Side-chain variants of a nanobody designed against a BolA-like protein

The site on this BolA-like protein posed a problem of mixed chemistry. Its helices placed small hydrophobic side chains close to charged and amide groups, while an N-terminal strand offered exposed backbone. A binder had to cover the nonpolar surface while leaving the polar groups either paired or in water.

Target sequence: MATETISAAQPVEHAIKAKLTALLMPSELTITNDSWQHRHHAPMRAQGGGSGETHFTVKVISEAFHGKSSMQRHRMIYAALSDEFQNGLHALSLHTKTPQESQKASDAQSS

Starting nanobody (VHH, 121 residues): EVQLVESGGGVVQPGGSLRLSCAASGFTFSAVSMYWYRQAAGIERELIASITSRGNPIYVKSVKGRFTISRDNSENTMYLQMNSLRAEDTGLYYCATYLHDRLTGLHYLHWGQGTLVTVSS

Folding the sequences together gives this model.
Amino acid sequence: MATETISAAQPVEHAIKAKLTALLMPSELTITNDSWQHRHHAPMRAQGGGSGETHFTVKVISEAFHGKSSMQRHRMIYAALSDEFQNGLHALSLHTKTPQESQKASDAQSS
Amino acid sequence: EVQLVESGGGVVQPGGSLRLSCAASGFTFSAVSMYWYRQAAGIERELIASITSRGNPIYVKSVKGRFTISRDNSENTMYLQMNSLRAEDTGLYYCATYLHDRLTGLHYLHWGQGTLVTVSS
């Protein structure tokens, strides 16, 4: 039986979302593809101006971060995505908070 | 020619066990993460487990503690041991991987054909 190939619109973004959702069970997860800012990475323009999937910003709010430093949180995420980094992912900008940390920031802005 | 071939599905009673296999070829299996997805009737495929090239697993909450993903890089094969099966686990189980095409700079998601698991009394 021949293997079916189904190209998702953004398969790396999908992998990041799937892995981090399972790993962290986040209350919020926002993934932004920033690759358009680095269009000179080969060969992103080969498909008529597509942006590729090399650079992302990830905002994640999760109880799993409780008691962990920013460095520890980033290490968790980098370890989960190690294969993606070896296979074309170049960079992540990470914003990691617990729900409590997110609530404190929101309360401060509201006053 | 990327090929992913699932096997091991069948009919089992609630509380039973099955072991699924995914035979892979046409790419460097040892260099990539592998994934198991599940599709119930009328629902989109959902991730249930992944395993990195170095063997580090991640599970969704609904299967954690009941399913074990593993891989044998020398045999280019990934496994899913499913224990304590429930009716909700009924569905078509796919193995998948994301492969980077260095020529285009794009990633492609590849799926197998799926193997059917039916949990019924």

All structures and binding outcomes were computed rather than measured. Numbering is sequential along each chain and follows no antibody scheme. Mutated residues belong to the binder, and their contact partners to the target.

In the starting model, CDR1 and CDR2 met target K19, D83 and their neighbours. CDR3 covered the helix around target P11 and, with the adjoining framework, paired with the N-terminal strand. Each trial was built on and compared with the baseline, the best design up to that point.

Trial 1. S53->Y replaced a CDR2 serine that hydrogen-bonded to target D83 through both backbone and side chain. The variant was predicted to be a far weaker binder than the baseline and was dropped. It could not be placed reliably on the target, possibly because a rigid ring fitted poorly at this polar spot.

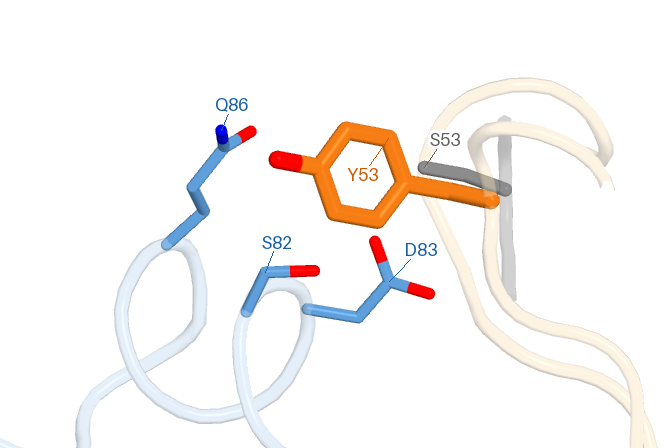
S53->Y overlaid on the baseline pose, with the old side chain in gray, the new one in orange and target S82, D83 and Q86 in blue. In every panel, a dashed line is a polar contact in that particular model; the discussion ignores those that don't recur across predictions.

Trial 2. L103->N + Y108->L changed two CDR3 residues: L103 had no steady partner, and Y108 only grazed target S7 and P11. The pair was predicted to be highly detrimental to binding and was not kept. No dependable complex emerged. The sparse original contacts did not explain this, although either residue may have supported the loop's shape.

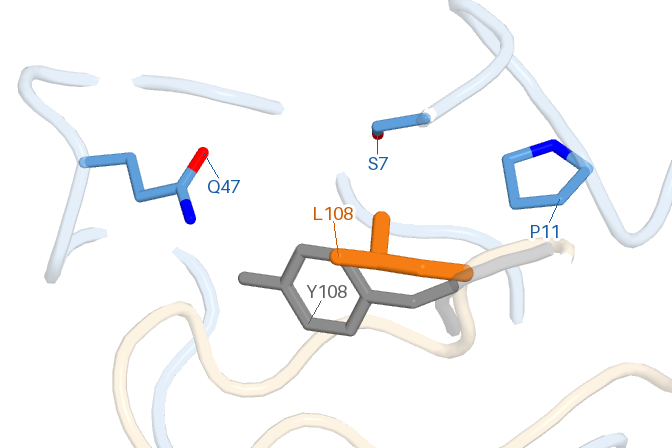
Y108->L overlaid on the baseline pose, near target S7, P11 and Q47.

Trial 3. V32->Y enlarged a CDR1 residue that scarcely reached target D83 and N87. The computed strength of binding grew greatly, and the variant became the baseline. Y32 rested against N87, suggesting that the ring spanned a gap that valine had left open beside this loop.

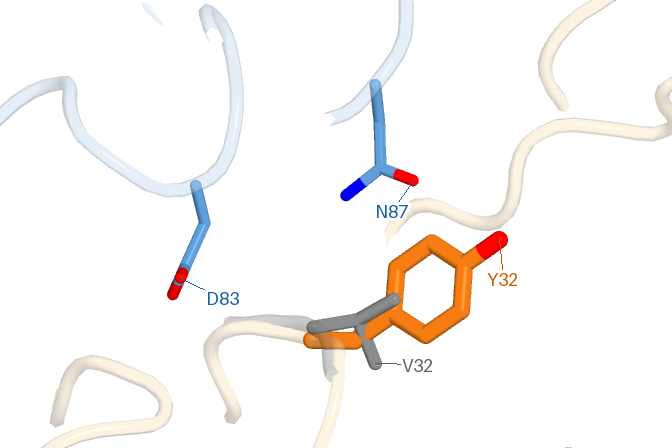
V32->Y beside target D83 and N87.

Trial 4. H100->R + L109->W altered CDR3, where H100 lay against target N87 and L109 paired backbone to backbone with I6. With both in place, the binder appeared in the model to outbind the baseline, and both were carried forward. W109 covered P11, H14 and A15 and hydrogen-bonded to the P11 backbone, while R100 only brushed Q47 to G49 and N87. Binder Y98 exchanged target H14 for E84, and binder A31 lost its hydrogen bond to N87. The indole, with its broad face and NH donor, plausibly helped, but the trial did not separate the mutations.

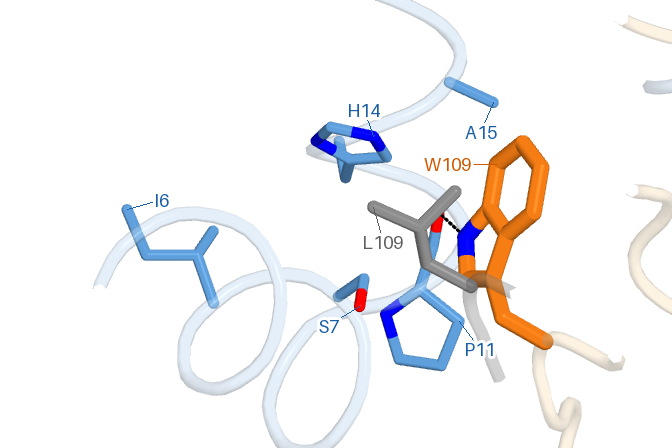
L109->W among target I6, S7, P11, H14 and A15.

Trial 5. S33->E + T52->Q replaced a CDR1 serine hydrogen-bonded to target K19 and D83, and a CDR2 threonine loosely touching K19, A80, S82 and D83. Predicted affinity stood far below that of the baseline, which was retained. The model found no trustworthy arrangement. A carboxylate beside D83 probably brought repulsion and crowding, though the glutamine may have contributed.

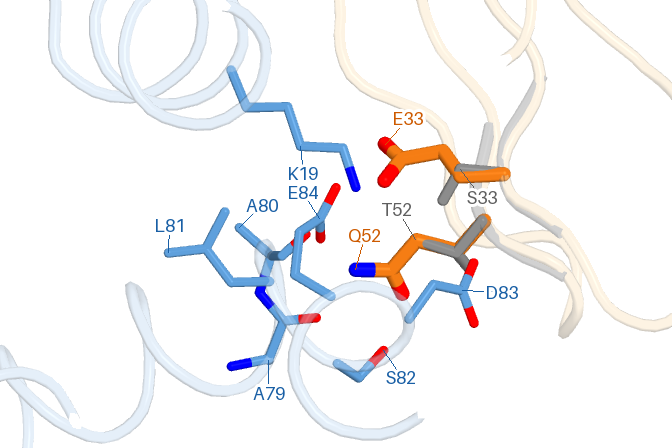
S33->E + T52->Q overlaid on the baseline pose, with target K19 and A79 to E84.

Trial 6. H107->F + W109->M changed two CDR3 rings. H107 had covered target P11 and V12 and hydrogen-bonded to the N87 backbone, while W109 had spanned P11, H14 and A15. Carrying the pair, the binder was expected to attach much less firmly, and neither was kept. F107 preserved the packing without the hydrogen bond, and M109 retained only H14. Losses at either position could have been responsible.

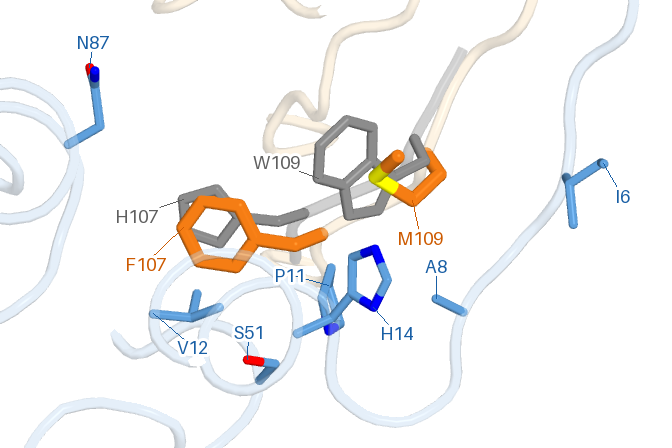
H107->F + W109->M with target residues including P11, V12, H14 and N87.

Trial 7. I58->K put a charge on a CDR2 residue seated against target K19, A22, L23 and A80. This variant was modelled as a much weaker binder and was discarded. Its placement was uncertain, but lysine likely suited neither the nonpolar patch nor the positive charge of K19.

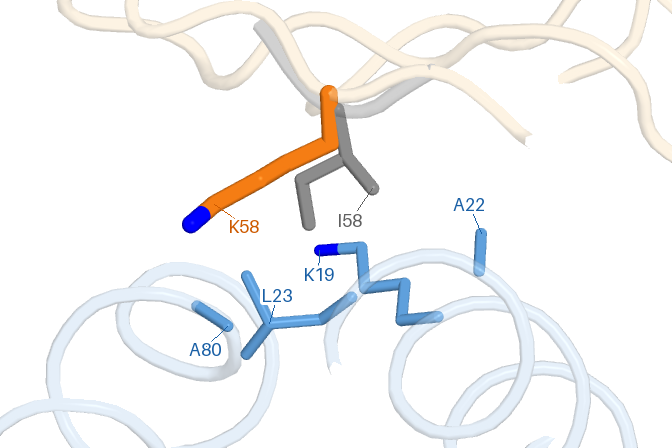
I58->K overlaid on the baseline pose, facing target K19, A22, L23 and A80.

Trial 8. Y32->N + W109->F shrank the residues lying on target N87 and on P11, H14 and A15, respectively. The combination was predicted to be strongly detrimental, so the baseline stood. N32 only skimmed D83 and N87, while F109 kept P11 and H14 but lost A15 and the hydrogen bond to P11. Reduced coverage at either site may have caused the decline.

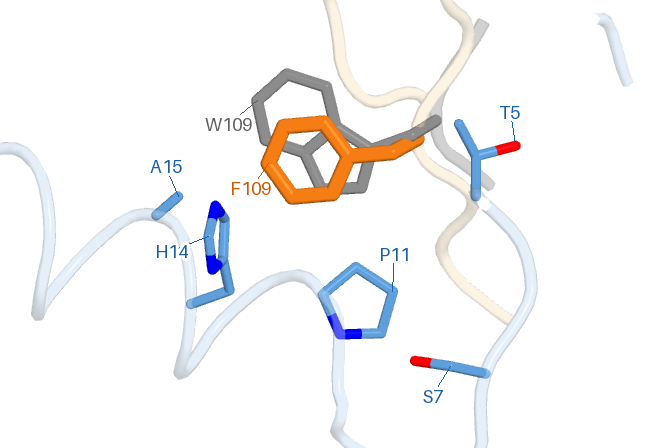
W109->F near target T5, S7, P11, H14 and A15.

Trial 9. S50->W added bulk at a CDR2 position in faint contact with target K19. The computed strength of binding shrank sharply, and serine was retained. W50 lay against K19 and A22, and binder Y35 gained a hydrogen bond to K19, but the nanobody shifted. Binder Y32 left N87, and binder S33 lost its bond to K19 and its packing against D83. The indole apparently made room for itself at the expense of CDR1.

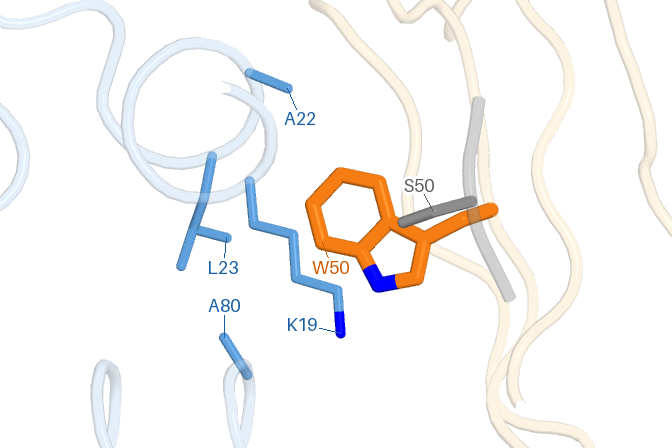
S50->W beside target K19, A22, L23 and A80.

Trial 10. H107->Y exchanged the histidine that touched target P11 and V12 and bonded to the N87 backbone. With tyrosine in place, the modelled binder appeared to underperform the baseline and was set aside. Y107 made the same contacts, so these did not explain the difference.

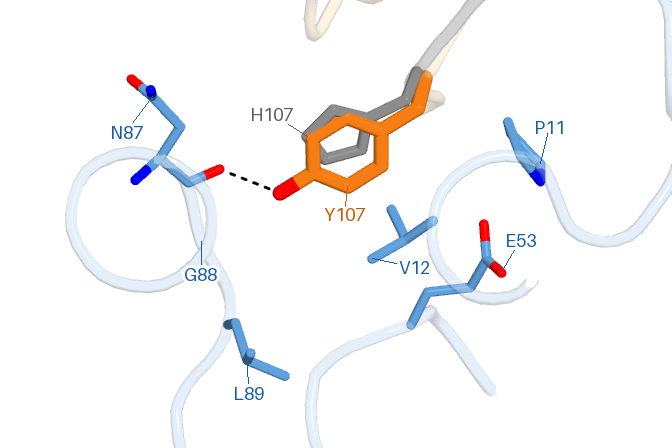
H107->Y with target residues including P11, V12, N87 and G88.

Trial 11. Y98->L replaced a CDR3 tyrosine that contacted target V12, A15 and E84 and hydrogen-bonded to the last. Predicted affinity stood above that of the baseline, and the mutation was carried forward. L98 settled against P11 and V12, and binder R100 now lay against N87. A compact aliphatic group may have fitted this nonpolar surface well enough to outweigh the lost hydrogen bond.

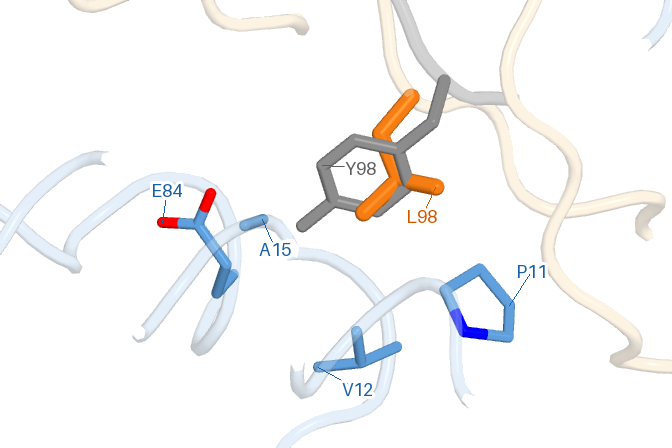
Y98->L among target P11, V12, A15 and E84.

Trial 12. L106->R changed a CDR3 leucine resting on target G50. The binder was expected to attach with about equal firmness, and leucine stayed. R106 hardly reached G50, while binder W109 gained contact with S7. The position was probably exposed enough to leave a charge in water.

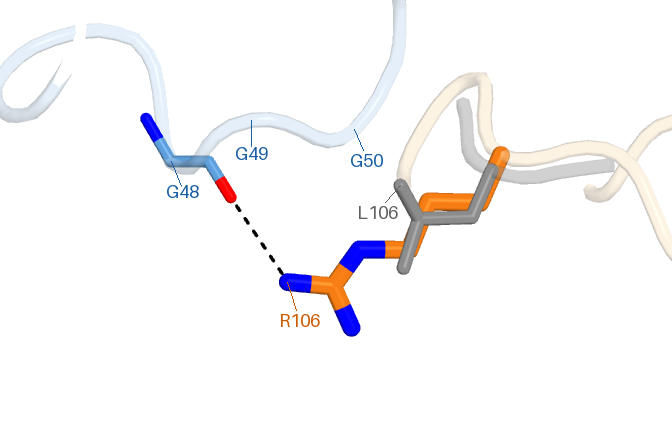
L106->R beside target G48, G49 and G50.

Trial 13. S33->K + I58->F replaced the serine bridging target K19 and D83 and the isoleucine on K19, A22 and L23. The variant was predicted to be a far weaker binder and was dropped. No reliable binding mode was obtained. As in trial 5, a long charged residue at position 33 may have disrupted the polar network, but the second mutation prevented a firm attribution.

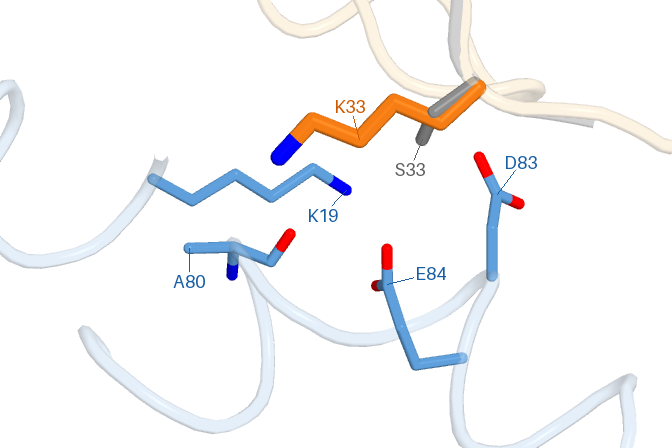
S33->K overlaid on the baseline pose, near target K19, A80, D83 and E84.

Trial 14. S53->N substituted an amide for the hydroxyl bonded to target D83. It was predicted to be detrimental to binding and was not adopted. N53 still touched D83 but hydrogen-bonded to S82 and Q86 instead, and binder S33 lost its packing against D83. Bonds to these neutral neighbours seemed a poor exchange for those to the aspartate.

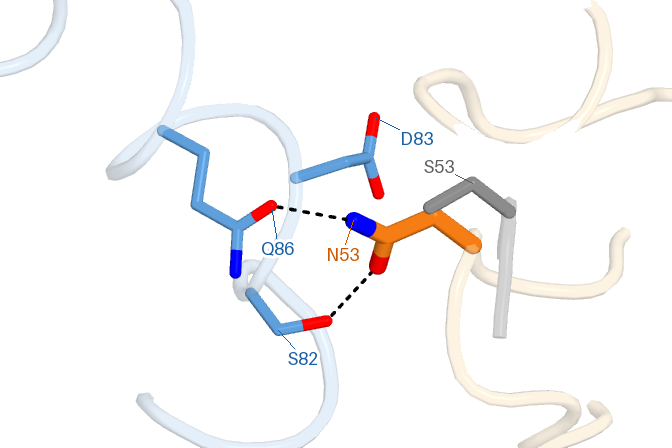
S53->N beside target S82, D83 and Q86.

Trial 15. I58->E + L98->D introduced acids where isoleucine had covered target K19, A22 and L23, and leucine P11 and V12. Modelled binding strength fell steeply, leaving the baseline unchanged. The complex was poorly defined, probably because burying a carboxylate against either nonpolar patch was costly.

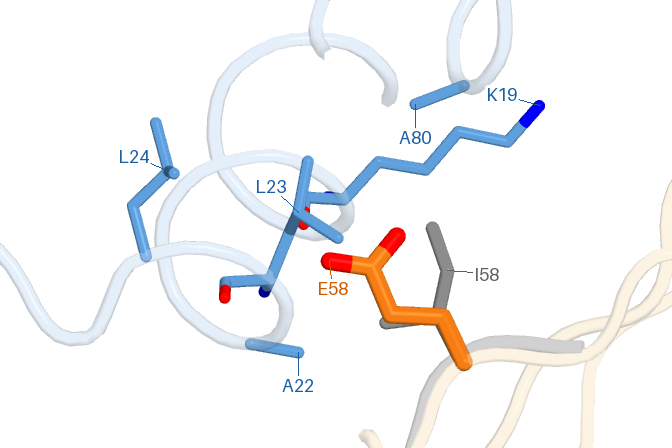
I58->E overlaid on the baseline pose, with target K19, A22, L23, L24 and A80.

Trial 16. W109->Y replaced the tryptophan that, in this baseline, covered target P11, H14 and A15 and hydrogen-bonded to the backbones of I6 and P11. The variant was predicted to underperform the baseline, and tryptophan remained. Y109 kept the packing but neither bond, and binder H107 lost its packing against P11. This suggested that tryptophan supplied useful hydrogen-bond geometry as well as aromatic surface.

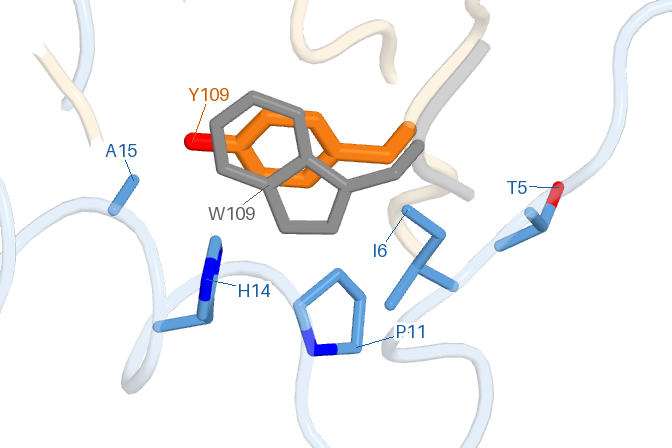
W109->Y near target T5, I6, P11, H14 and A15.

Trial 17. I58->L moved the branch point of the side chain on target K19, A22 and L23. Computed affinity stood roughly level with that of the baseline, which was kept. L58 touched K19 and L23 but not A22, implying that aliphatic character mattered more than exact shape.

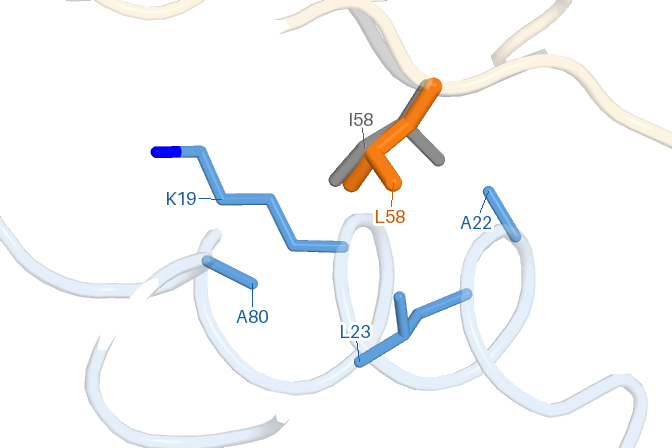
I58->L facing target K19, A22, L23 and A80.

Trial 18. Y32->R + I58->S replaced the ring on target N87 and the isoleucine on K19, A22 and L23. Carrying both, the binder was expected to attach less firmly and was set aside. R32 only grazed D83 and N87, S58 reached only A22, and the nanobody shifted, with binder V60 leaving A22. Thinner packing at either position was a plausible cause.

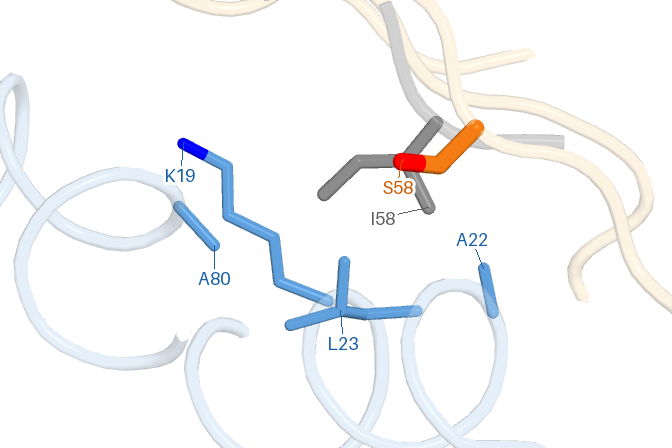
I58->S beside target K19, A22, L23 and A80.

Trial 19. S53->R placed a long cation where serine had hydrogen-bonded to target D83. The variant was predicted to be little different from the baseline in binding, and serine was retained. R53 kept the backbone hydrogen bond, formed a salt bridge with D83 and lay along D83 and Q86, while binder R100 lost its packing against N87. Flexibility and complementary charge probably allowed arginine to stand in for serine.

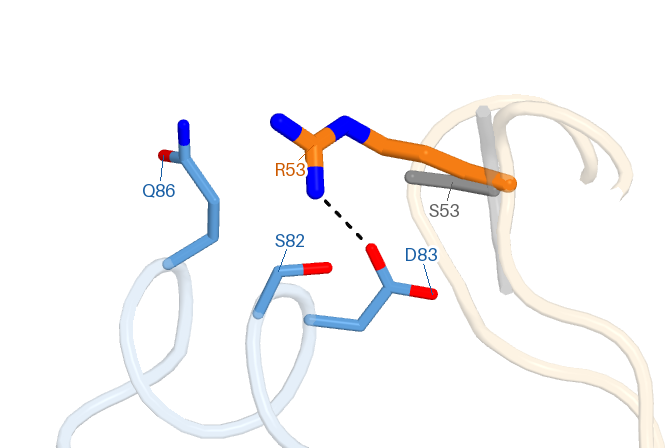
S53->R beside target S82, D83 and Q86.

The best design overall was that of trial 11, carrying V32->Y + Y98->L + H100->R + L109->W. Its interface was modelled with confidence, and its predicted binding was far stronger than that of the starting nanobody.

Final sequence: EVQLVESGGGVVQPGGSLRLSCAASGFTFSAYSMYWYRQAAGIERELIASITSRGNPIYVKSVKGRFTISRDNSENTMYLQMNSLRAEDTGLYYCATLLRDRLTGLHYWHWGQGTLVTVSS

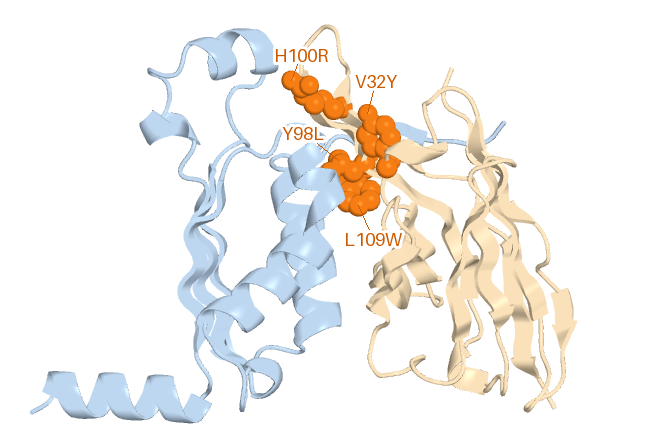
The final complex, with the target in pale blue, the binder in pale orange and the side chains that differ from the start as orange spheres.

Taken together, the predictions favored nonpolar cover on the target helix from P11 to L23: leucine over tyrosine at binder position 98, isoleucine or leucine at 58, and at 109 a tryptophan that also hydrogen-bonded to target backbone. Near target N87 they favored tyrosine at 32, and histidine over tyrosine at 107. Around target D83 they favored serine or arginine at 53 and, less certainly, serine at 33, which was changed only alongside other positions. The final model also kept binder W109 and W111 paired with the target's N-terminal strand. Binder position 106 tolerated arginine, and the contribution of binder R100 was never isolated. The predictions argued against tryptophan at 50, tyrosine or asparagine at 53, lysine at 58 and smaller replacements for W109. On the evidence of paired mutations only, they also disfavored long charged residues at 33, acids facing the nonpolar patches, and the joint replacement of binder L103 and Y108.